# Side-chain replacements in a minibinder against a DUF4440 protein

The starting design was a 90-residue helical minibinder directed at a DUF4440 domain-containing protein from Actinomycetes.

Target sequence: MSADLHEQAEPGGVASAHDGERAVLAVFDATSGAWADGDGAAFAGRYAENATVILPGVHLRGRADIQRSMGDAFAGPLKGSRRVHTPQSIRFVAEDVAVVVTRSATVFPGEDTPPPGRWELATWTFARRDGRWLVETYHSCPAD

Starting binder: MSARVFYLIQLHKLGKKFGDSQLIDFIIEYFKKQAKKDKENSEKYLKAAKIAEEYRKDPLKAYRKFLDFVFENRELRKAAREFLKEIAKR

Predicted structure:
Amino acid sequence: MSADLHEQAEPGGVASAHDGERAVLAVFDATSGAWADGDGAAFAGRYAENATVILPGVHLRGRADIQRSMGDAFAGPLKGSRRVHTPQSIRFVAEDVAVVVTRSATVFPGEDTPPPGRWELATWTFARRDGRWLVETYHSCPAD
Amino acid sequence: MSARVFYLIQLHKLGKKFGDSQLIDFIIEYFKKQAKKDKENSEKYLKAAKIAEEYRKDPLKAYRKFLDFVFENRELRKAAREFLKEIAKR
Repeated sequence: MSADLHEQAEPGGVASAHDGERAVLAVFDATSGAWADGDGAAFAGRYAENATVILPGVHLRGRADIQRSMGDAFAGPLKGSRRVHTPQSIRFVAEDVAVVVTRSATVFPGEDTPPPGRWELATWTFARRDGRWLVETYHSCPAD
Repeated sequence: MSARVFYLIQLHKLGKKFGDSQLIDFIIEYFKKQAKKDKENSEKYLKAAKIAEEYRKDPLKAYRKFLDFVFENRELRKAAREFLKEIAKR
């Protein structure tokens, strides 16, 4: 019944399709930068307050949980590492909601590329709140 | 963030709790036990244990190399998950 289903999929008017996509992609750049800097607060700051992260055997609930988990890790086992995200698809399922699939991996010091078995596939859900695009959900599993 | 990264974080935390050398002993014991239970994948379980032992003097590297091998060999993934769950209870 919505007469504008075609328009709900279109970022338009004030924000163009390029603006929405660019804003979502900027979050990947920001989180990868925070990872490389070892900055847990900056990393978690790109997640919504009640964001969820699910991995095999892991369920993080909220920005604070994410910050705590990652902050300690950046000082220890993740020191000097880089996080790579390669978008596979970006879909705006509503004007202010995007679903993104990435191939992702962590590269450690001394490695040119991730080993073959380190790649993950991840689904991200983003929502725009108060003019900001934040991660609402992140769910990943090994790519193979 | 990924399962492998999070498992590495968990191993690091457990290493701080029990001592890295002790945690590596736990890994070796558990995977050797699994090798006896799962004859079809016995060689892979033993290789994972051998990797943990090989890098014992550099625990973060031991954990990373162990996890790389575990995730490259899907048959070992359940055992690694169960190990982490079991050791976390201690």

All structures and outcomes here came from computation, with nothing measured in a laboratory.

The binder's Met1 sat among target Phe43, Val53 and Met70, its backbone hydrogen-bonded to target Arg83 and Tyr138. Helix 1 followed along a largely nonpolar surface that included target Leu55, Val58, Pro77 and Phe108, while helices 4 and 5 reached target Pro142. Salt bridges joined binder Arg4 to target Glu120 and binder Asp68 to target Arg118.

Each variant was made from, and compared with, the current lead, which was initially this design.

## Arg64Ile

Arg64Ile, in helix 4, was predicted to be beneficial. Arginine had rested against target Phe108 with its positive charge near target Arg118. Isoleucine kept the packing without the charge, probably relieving repulsion. Binder Ser2 also gained a hydrogen bond to target Glu120. This variant became the current lead.

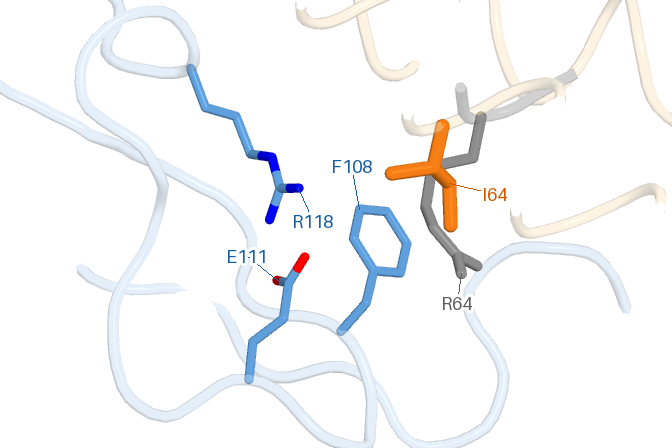
Arg64Ile, with the old side chain gray, the new one orange, and target Phe108, Glu111 and Arg118 blue. In every panel, a dashed line is a polar contact in that particular model; only those that persist from model to model count as bonds in the text.

## Leu8Met

Leu8Met, in helix 1, ranked worse. Leucine had touched both target Pro77 and Phe108, but the more flexible methionine kept only Pro77. Binder Arg4 also lost its salt bridge and approached target Arg118, suggesting a disturbance beyond the replaced residue.

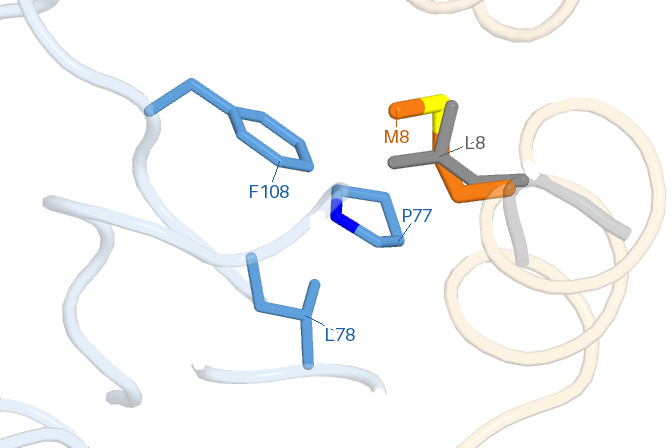
Leu8Met beside target Pro77, Leu78 and Phe108.

## Phe6Ile/His12Gln

The helix 1 pair Phe6Ile/His12Gln was predicted to be strongly deleterious. Binder Phe6 had covered target Leu55 and Val58, and binder His12 had met target Gly76 and Pro77. The variant could not be placed reliably, and neither replacement could be blamed alone.

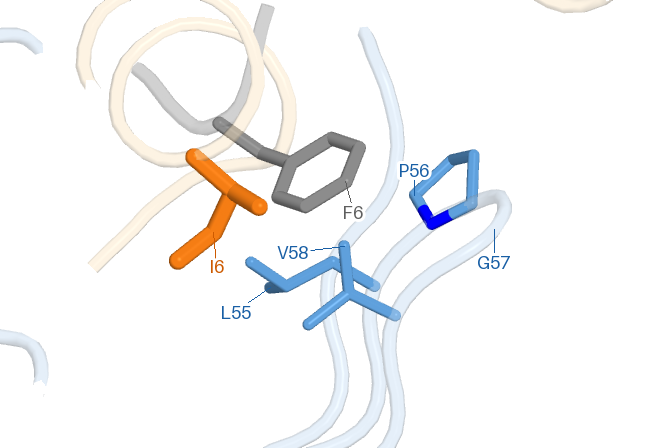
Phe6Ile beside target Leu55, Pro56, Gly57 and Val58.

## Phe6Leu

On its own, Phe6Leu was predicted to destabilize the complex. Leucine still reached target Leu55 and Val58, so the partners were unchanged. A shorter, branched side chain may have covered them less well than the ring.

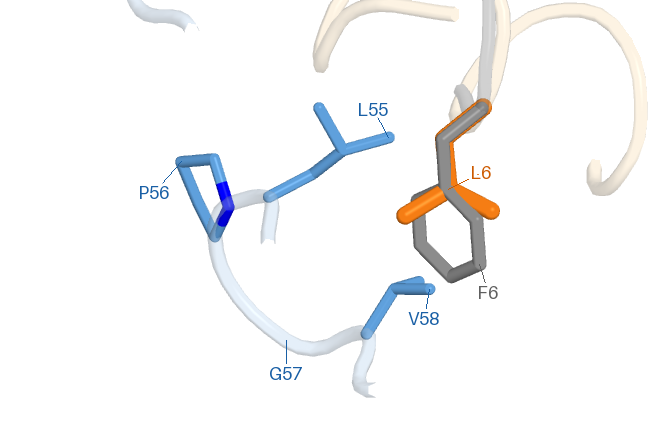
Phe6Leu with target residues Leu55 through Val58.

## Arg77Lys

In helix 5, Arg77Lys ranked worse. Arginine had lain against target Pro142 and hydrogen-bonded to the backbone of target Asp144, whereas lysine only grazed Pro142. Binder Arg74 lost its own bond to that backbone too. Since the charge was conserved, arginine's reach and broad guanidinium group probably mattered.

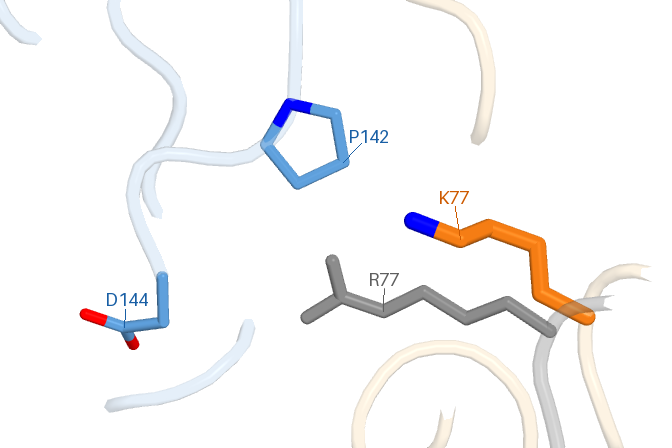
Arg77Lys near target Pro142 and Asp144.

## Phe6Met/His12Asn

Together, Phe6Met/His12Asn were predicted to be neutral. Methionine preserved the contacts with target Leu55 and Val58, while asparagine kept target Pro77 but not Gly76. Binder Met1 exchanged target Leu55 for Phe43, Tyr47 and Val53. Methionine seemed acceptable at position 6, although opposing effects could have cancelled. The pair was not carried forward.

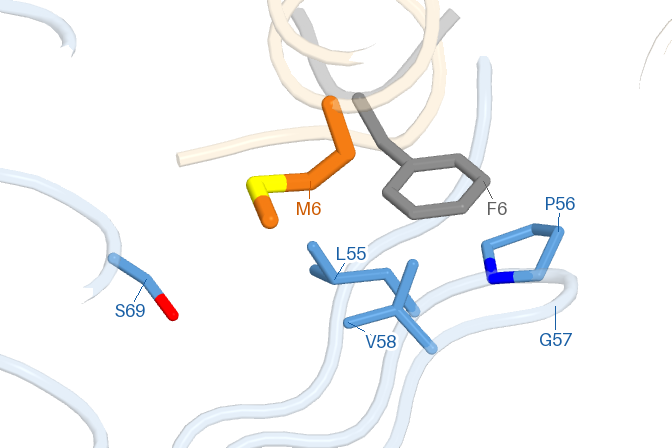
Phe6Met with target Leu55 through Val58 and Ser69.

## Asp68Tyr

Asp68Tyr, in helix 4, was predicted to destabilize the complex severely. Aspartate had paired with target Arg118, despite lying near the negatively charged target Glu111. No dependable binding geometry emerged for tyrosine, but removal of the salt bridge was a plausible cause.

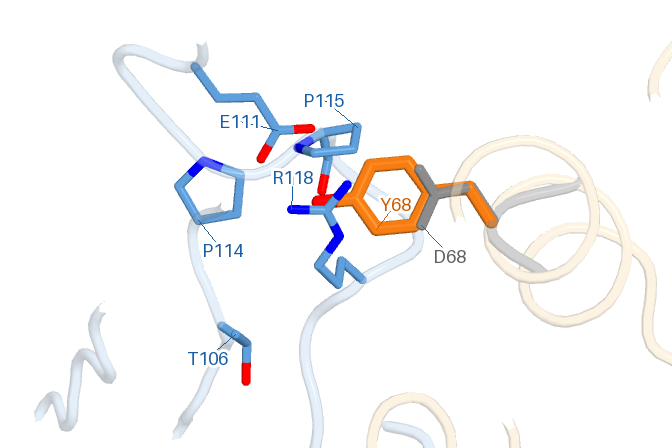
Asp68Tyr laid onto the earlier design's pose, near target Glu111, Pro115 and Arg118.

## Leu8Phe

Leu8Phe ranked far worse. The ring retained target Pro77 and Phe108, but binder Leu60 lost contact with that proline as binder Ile9 gained it. Binder Arg4 again lost its salt bridge. The extra bulk may have displaced neighboring side chains.

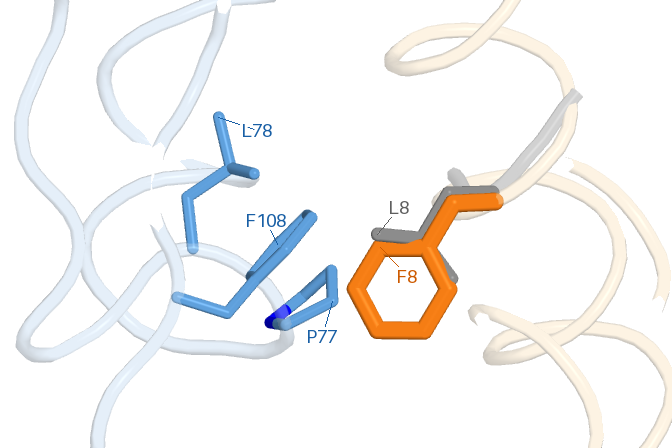
Leu8Phe among target Pro77, Leu78 and Phe108.

## Phe71Leu

The helix 4 replacement Phe71Leu was predicted to be deleterious. Phenylalanine had leaned on target Pro142, a favorable pairing of an aromatic ring with proline. Leucine, apparently too short, made no lasting contact. A new hydrogen bond from binder Tyr7 to the backbone of target Pro56 did not compensate.

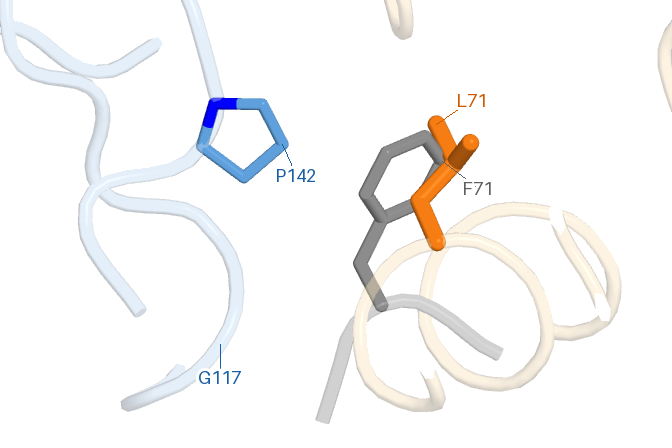
Phe71Leu near target Gly117 and Pro142.

## Lys39Pro

Lys39Pro ranked about the same as the current lead and was not kept. Neither side chain at this loop position engaged the target consistently. Two contacts elsewhere, with target Gly76 and Asp144, disappeared without evident cost.

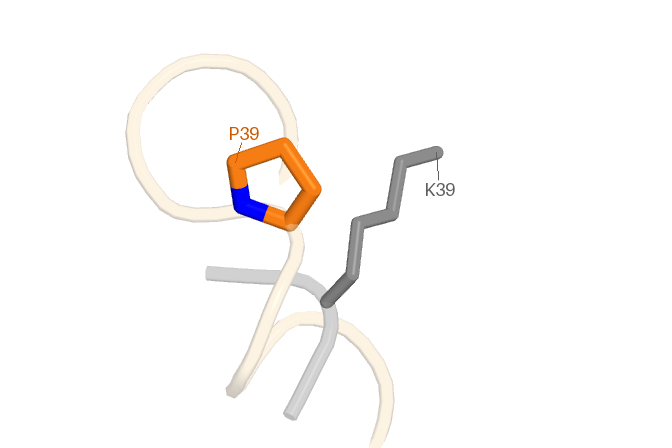
Lys39Pro, with no target residue close enough to be drawn.

## Ser2Phe

Ser2Phe, just before helix 1, was predicted to destabilize the complex. Serine's hydroxyl had hydrogen-bonded to target Glu120. Phenylalanine could not do so and merely brushed target Pro56 and Pro142, apparently giving up a useful polar contact for little packing.

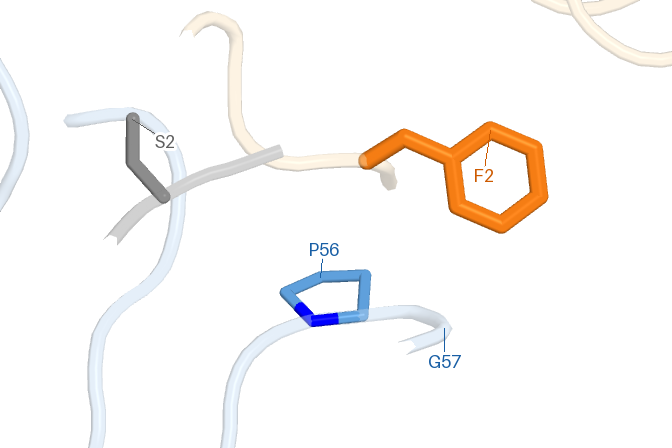
Ser2Phe near target Pro56 and Gly57, with the old binder laid onto the new pose.

## Tyr63Arg/Ile64Tyr

The adjacent helix 4 replacements Tyr63Arg/Ile64Tyr ranked much worse. Binder Tyr63 had made no persistent target contact, while binder Ile64 had rested on target Phe108. The variant's placement was too uncertain to interpret, leaving both crowding at the interface and a disturbed binder fold as possibilities.

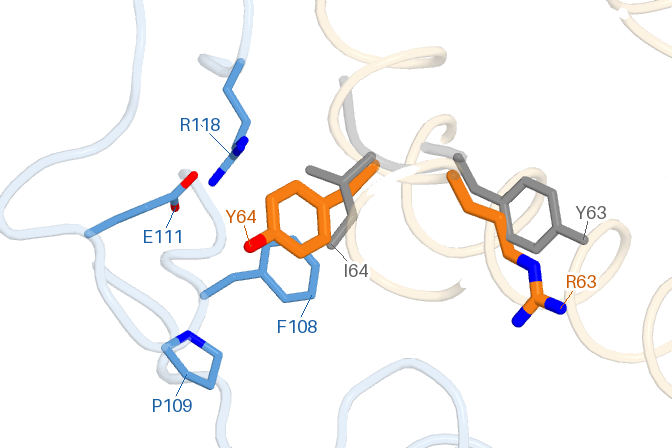
Tyr63Arg/Ile64Tyr with target Phe108, Pro109, Glu111 and Arg118.

## Leu8Tyr

Leu8Tyr was predicted to be highly deleterious. Tyrosine kept target Pro77 and Phe108 and added a hydrogen bond to the proline's backbone. As with phenylalanine, however, binder Leu60 lost its packing and binder Arg4 its salt bridge. This site seemed to suit leucine's shape, and an extra hydrogen bond did not make up for losing it.

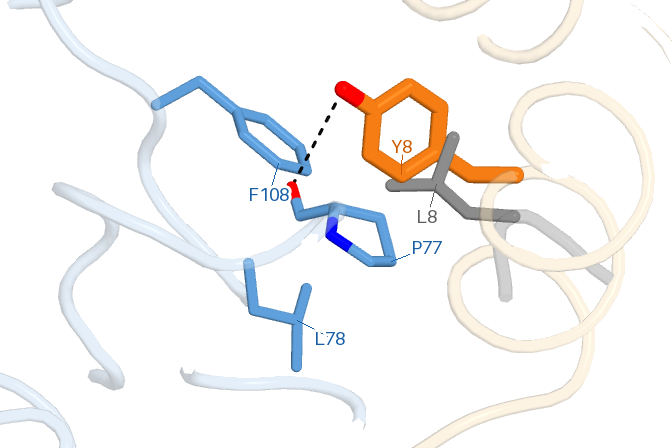
Leu8Tyr beside target Pro77, Leu78 and Phe108.

## Arg4Tyr

Arg4Tyr, in helix 1, was predicted to stabilize the complex. Arginine had formed a salt bridge with target Glu120, bonded to the backbone of target Gly117 and touched target Arg118. Tyrosine gave up both polar links and settled against target Phe108 and Arg118. An uncharged ring plausibly suited these aromatic and cationic neighbors better, and the salt bridge evidently was replaceable. Binder Asp68 also gained contact with target Pro115. The current lead now carried Arg4Tyr/Arg64Ile.

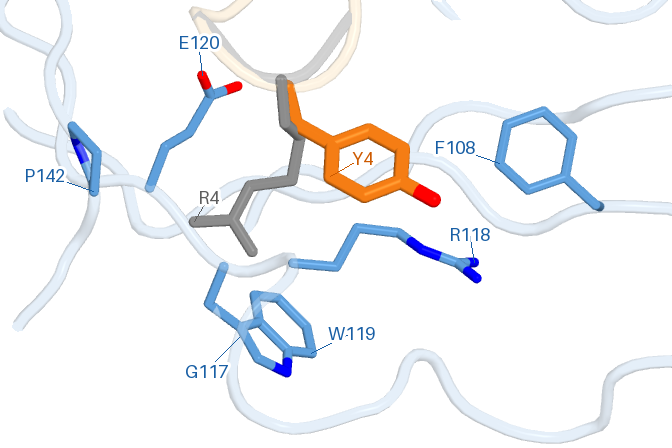
Arg4Tyr with target residues including Phe108, Gly117, Arg118 and Glu120.

## Arg77Glu

Arg77Glu ranked worse. In the current lead, arginine only skimmed target Pro142 and Asp144, and glutamate retained just the faint Pro142 contact. Binder Ala3 also lost that proline. These small changes explained little, though a negative charge near target Asp144 may have been unfavorable.

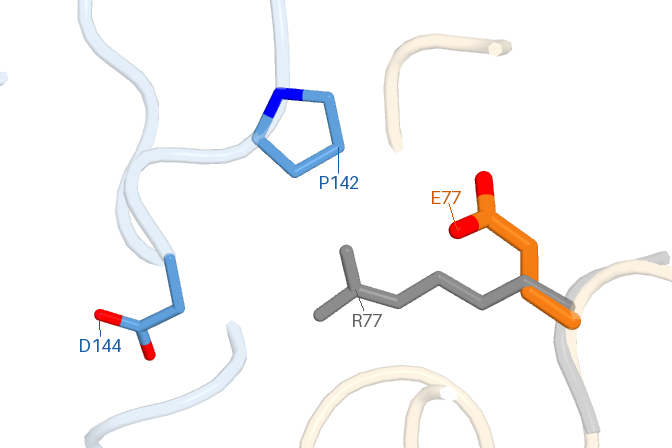
Arg77Glu near target Pro142 and Asp144.

## Ala3Tyr

Ala3Tyr, at the start of helix 1, was predicted to be neutral. Tyrosine kept target Pro56 and Pro142, added target Cys141, and formed backbone hydrogen bonds with target Glu120 and Ser140. The richer contacts did not explain the unchanged ranking, and alanine was retained.

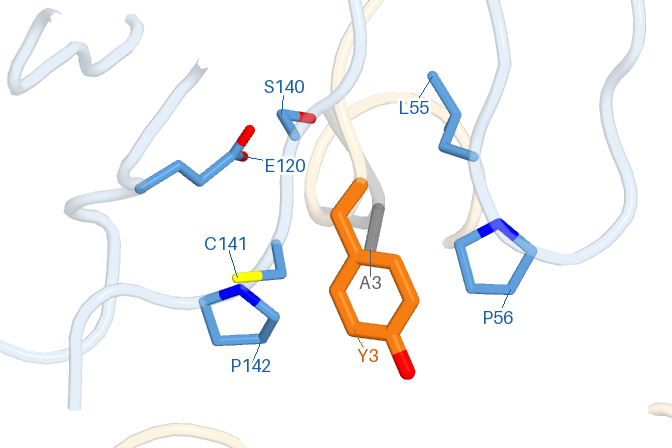
Ala3Tyr among target Pro56, Glu120, Ser140, Cys141 and Pro142.

## Ile64Trp

Ile64Trp was predicted to destabilize the complex greatly. Tryptophan kept target Phe108 and reached target Pro109, but binder Ala3 lost target Pro142 and binder Phe71 lost target Gly117. The broad, rigid ring may have shifted helix 4, which would also fit the earlier variant with tyrosine here.

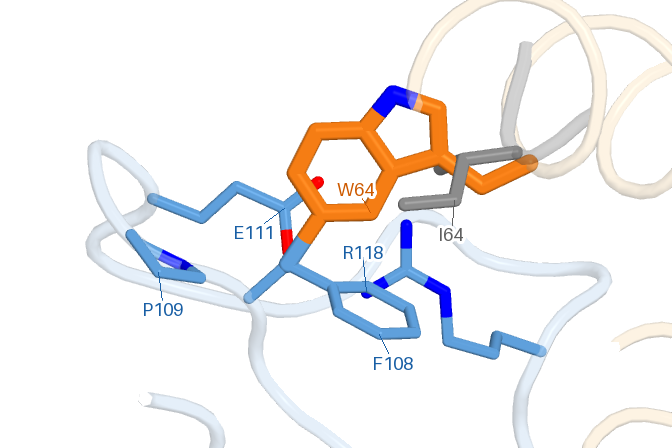
Ile64Trp beside target Phe108, Pro109, Glu111 and Arg118.

## Met1Phe/Phe6Met

The combination Met1Phe/Phe6Met ranked better. In the current lead, binder Met1 had touched target Leu55, Val58 and Met70. Phenylalanine filled a pocket lined by target Phe43, Tyr47, Val53, Leu55, Leu60, Ile66, Met70 and Tyr138, while preserving the backbone bonds to target Arg83 and Tyr138. At binder position 6, methionine kept target Val58 but lost Gly57.

Fuller occupation of this aromatic, nonpolar pocket was a plausible explanation, but Met1Phe was never tested alone, so the credit belonged to the pair. Both were carried forward.

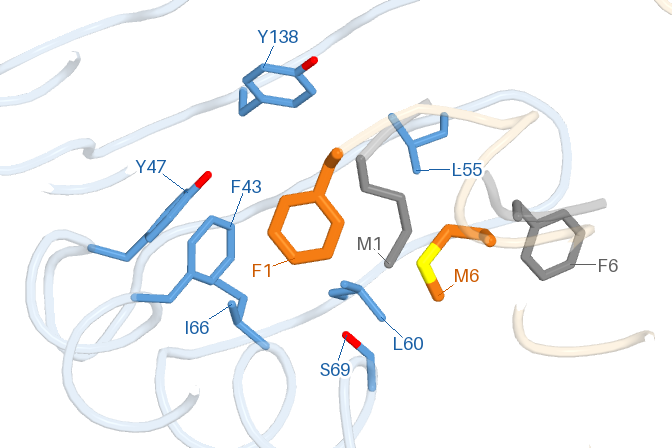
Met1Phe/Phe6Met with target residues including Phe43, Tyr47, Leu55, Ile66 and Tyr138.

## Ala3Arg

Ala3Arg was predicted to be deleterious. Arginine kept alanine's contact with target Pro56 and added target Pro142, but binder Arg77 lost Pro142 and binder Val5 lost target Trp35. Because tyrosine had been tolerated here in an earlier lead, charge seemed a likelier problem than size alone.

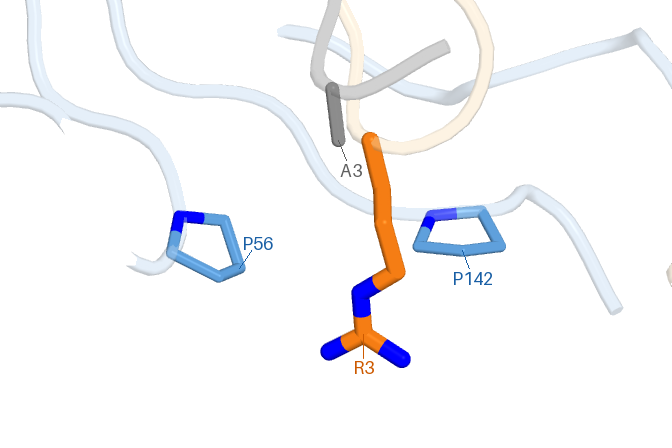
Ala3Arg near target Pro56 and Pro142.

## The resulting design: Met1Phe/Arg4Tyr/Phe6Met/Arg64Ile

The best design overall carried Met1Phe/Arg4Tyr/Phe6Met/Arg64Ile. It ranked far better than the start, and its interface was predicted with confidence.

Final binder: FSAYVMYLIQLHKLGKKFGDSQLIDFIIEYFKKQAKKDKENSEKYLKAAKIAEEYRKDPLKAYIKFLDFVFENRELRKAAREFLKEIAKR

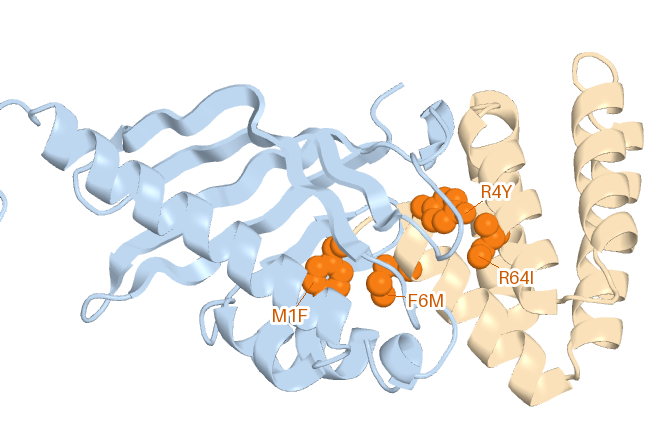
The final complex, with the target pale blue, the binder pale orange, and side chains that differ from the start as orange spheres.

## What this target wanted from a binder

The predictions favored a largely nonpolar N-terminus and helix 1, supported by helices 4 and 5. The preferred binder placed phenylalanine at position 1 in the target's pocket, together with methionine at position 6. Around target Phe108, it had tyrosine at position 4, leucine at 8 and a compact, uncharged isoleucine at 64.

The predictions also favored keeping binder Ser2 beside target Glu120, binder Asp68 paired with target Arg118, and binder Phe71 and Arg77 against target Pro142.

They argued most strongly against aromatic rings at binder positions 8, 64 and 68. Phenylalanine at 2, arginine at 3, leucine at 6 or 71, methionine at 8, and lysine or glutamate at 77 were also disfavored. Added contacts alone did not ensure better predicted binding, so each side chain had to be judged along with its effects on its neighbors.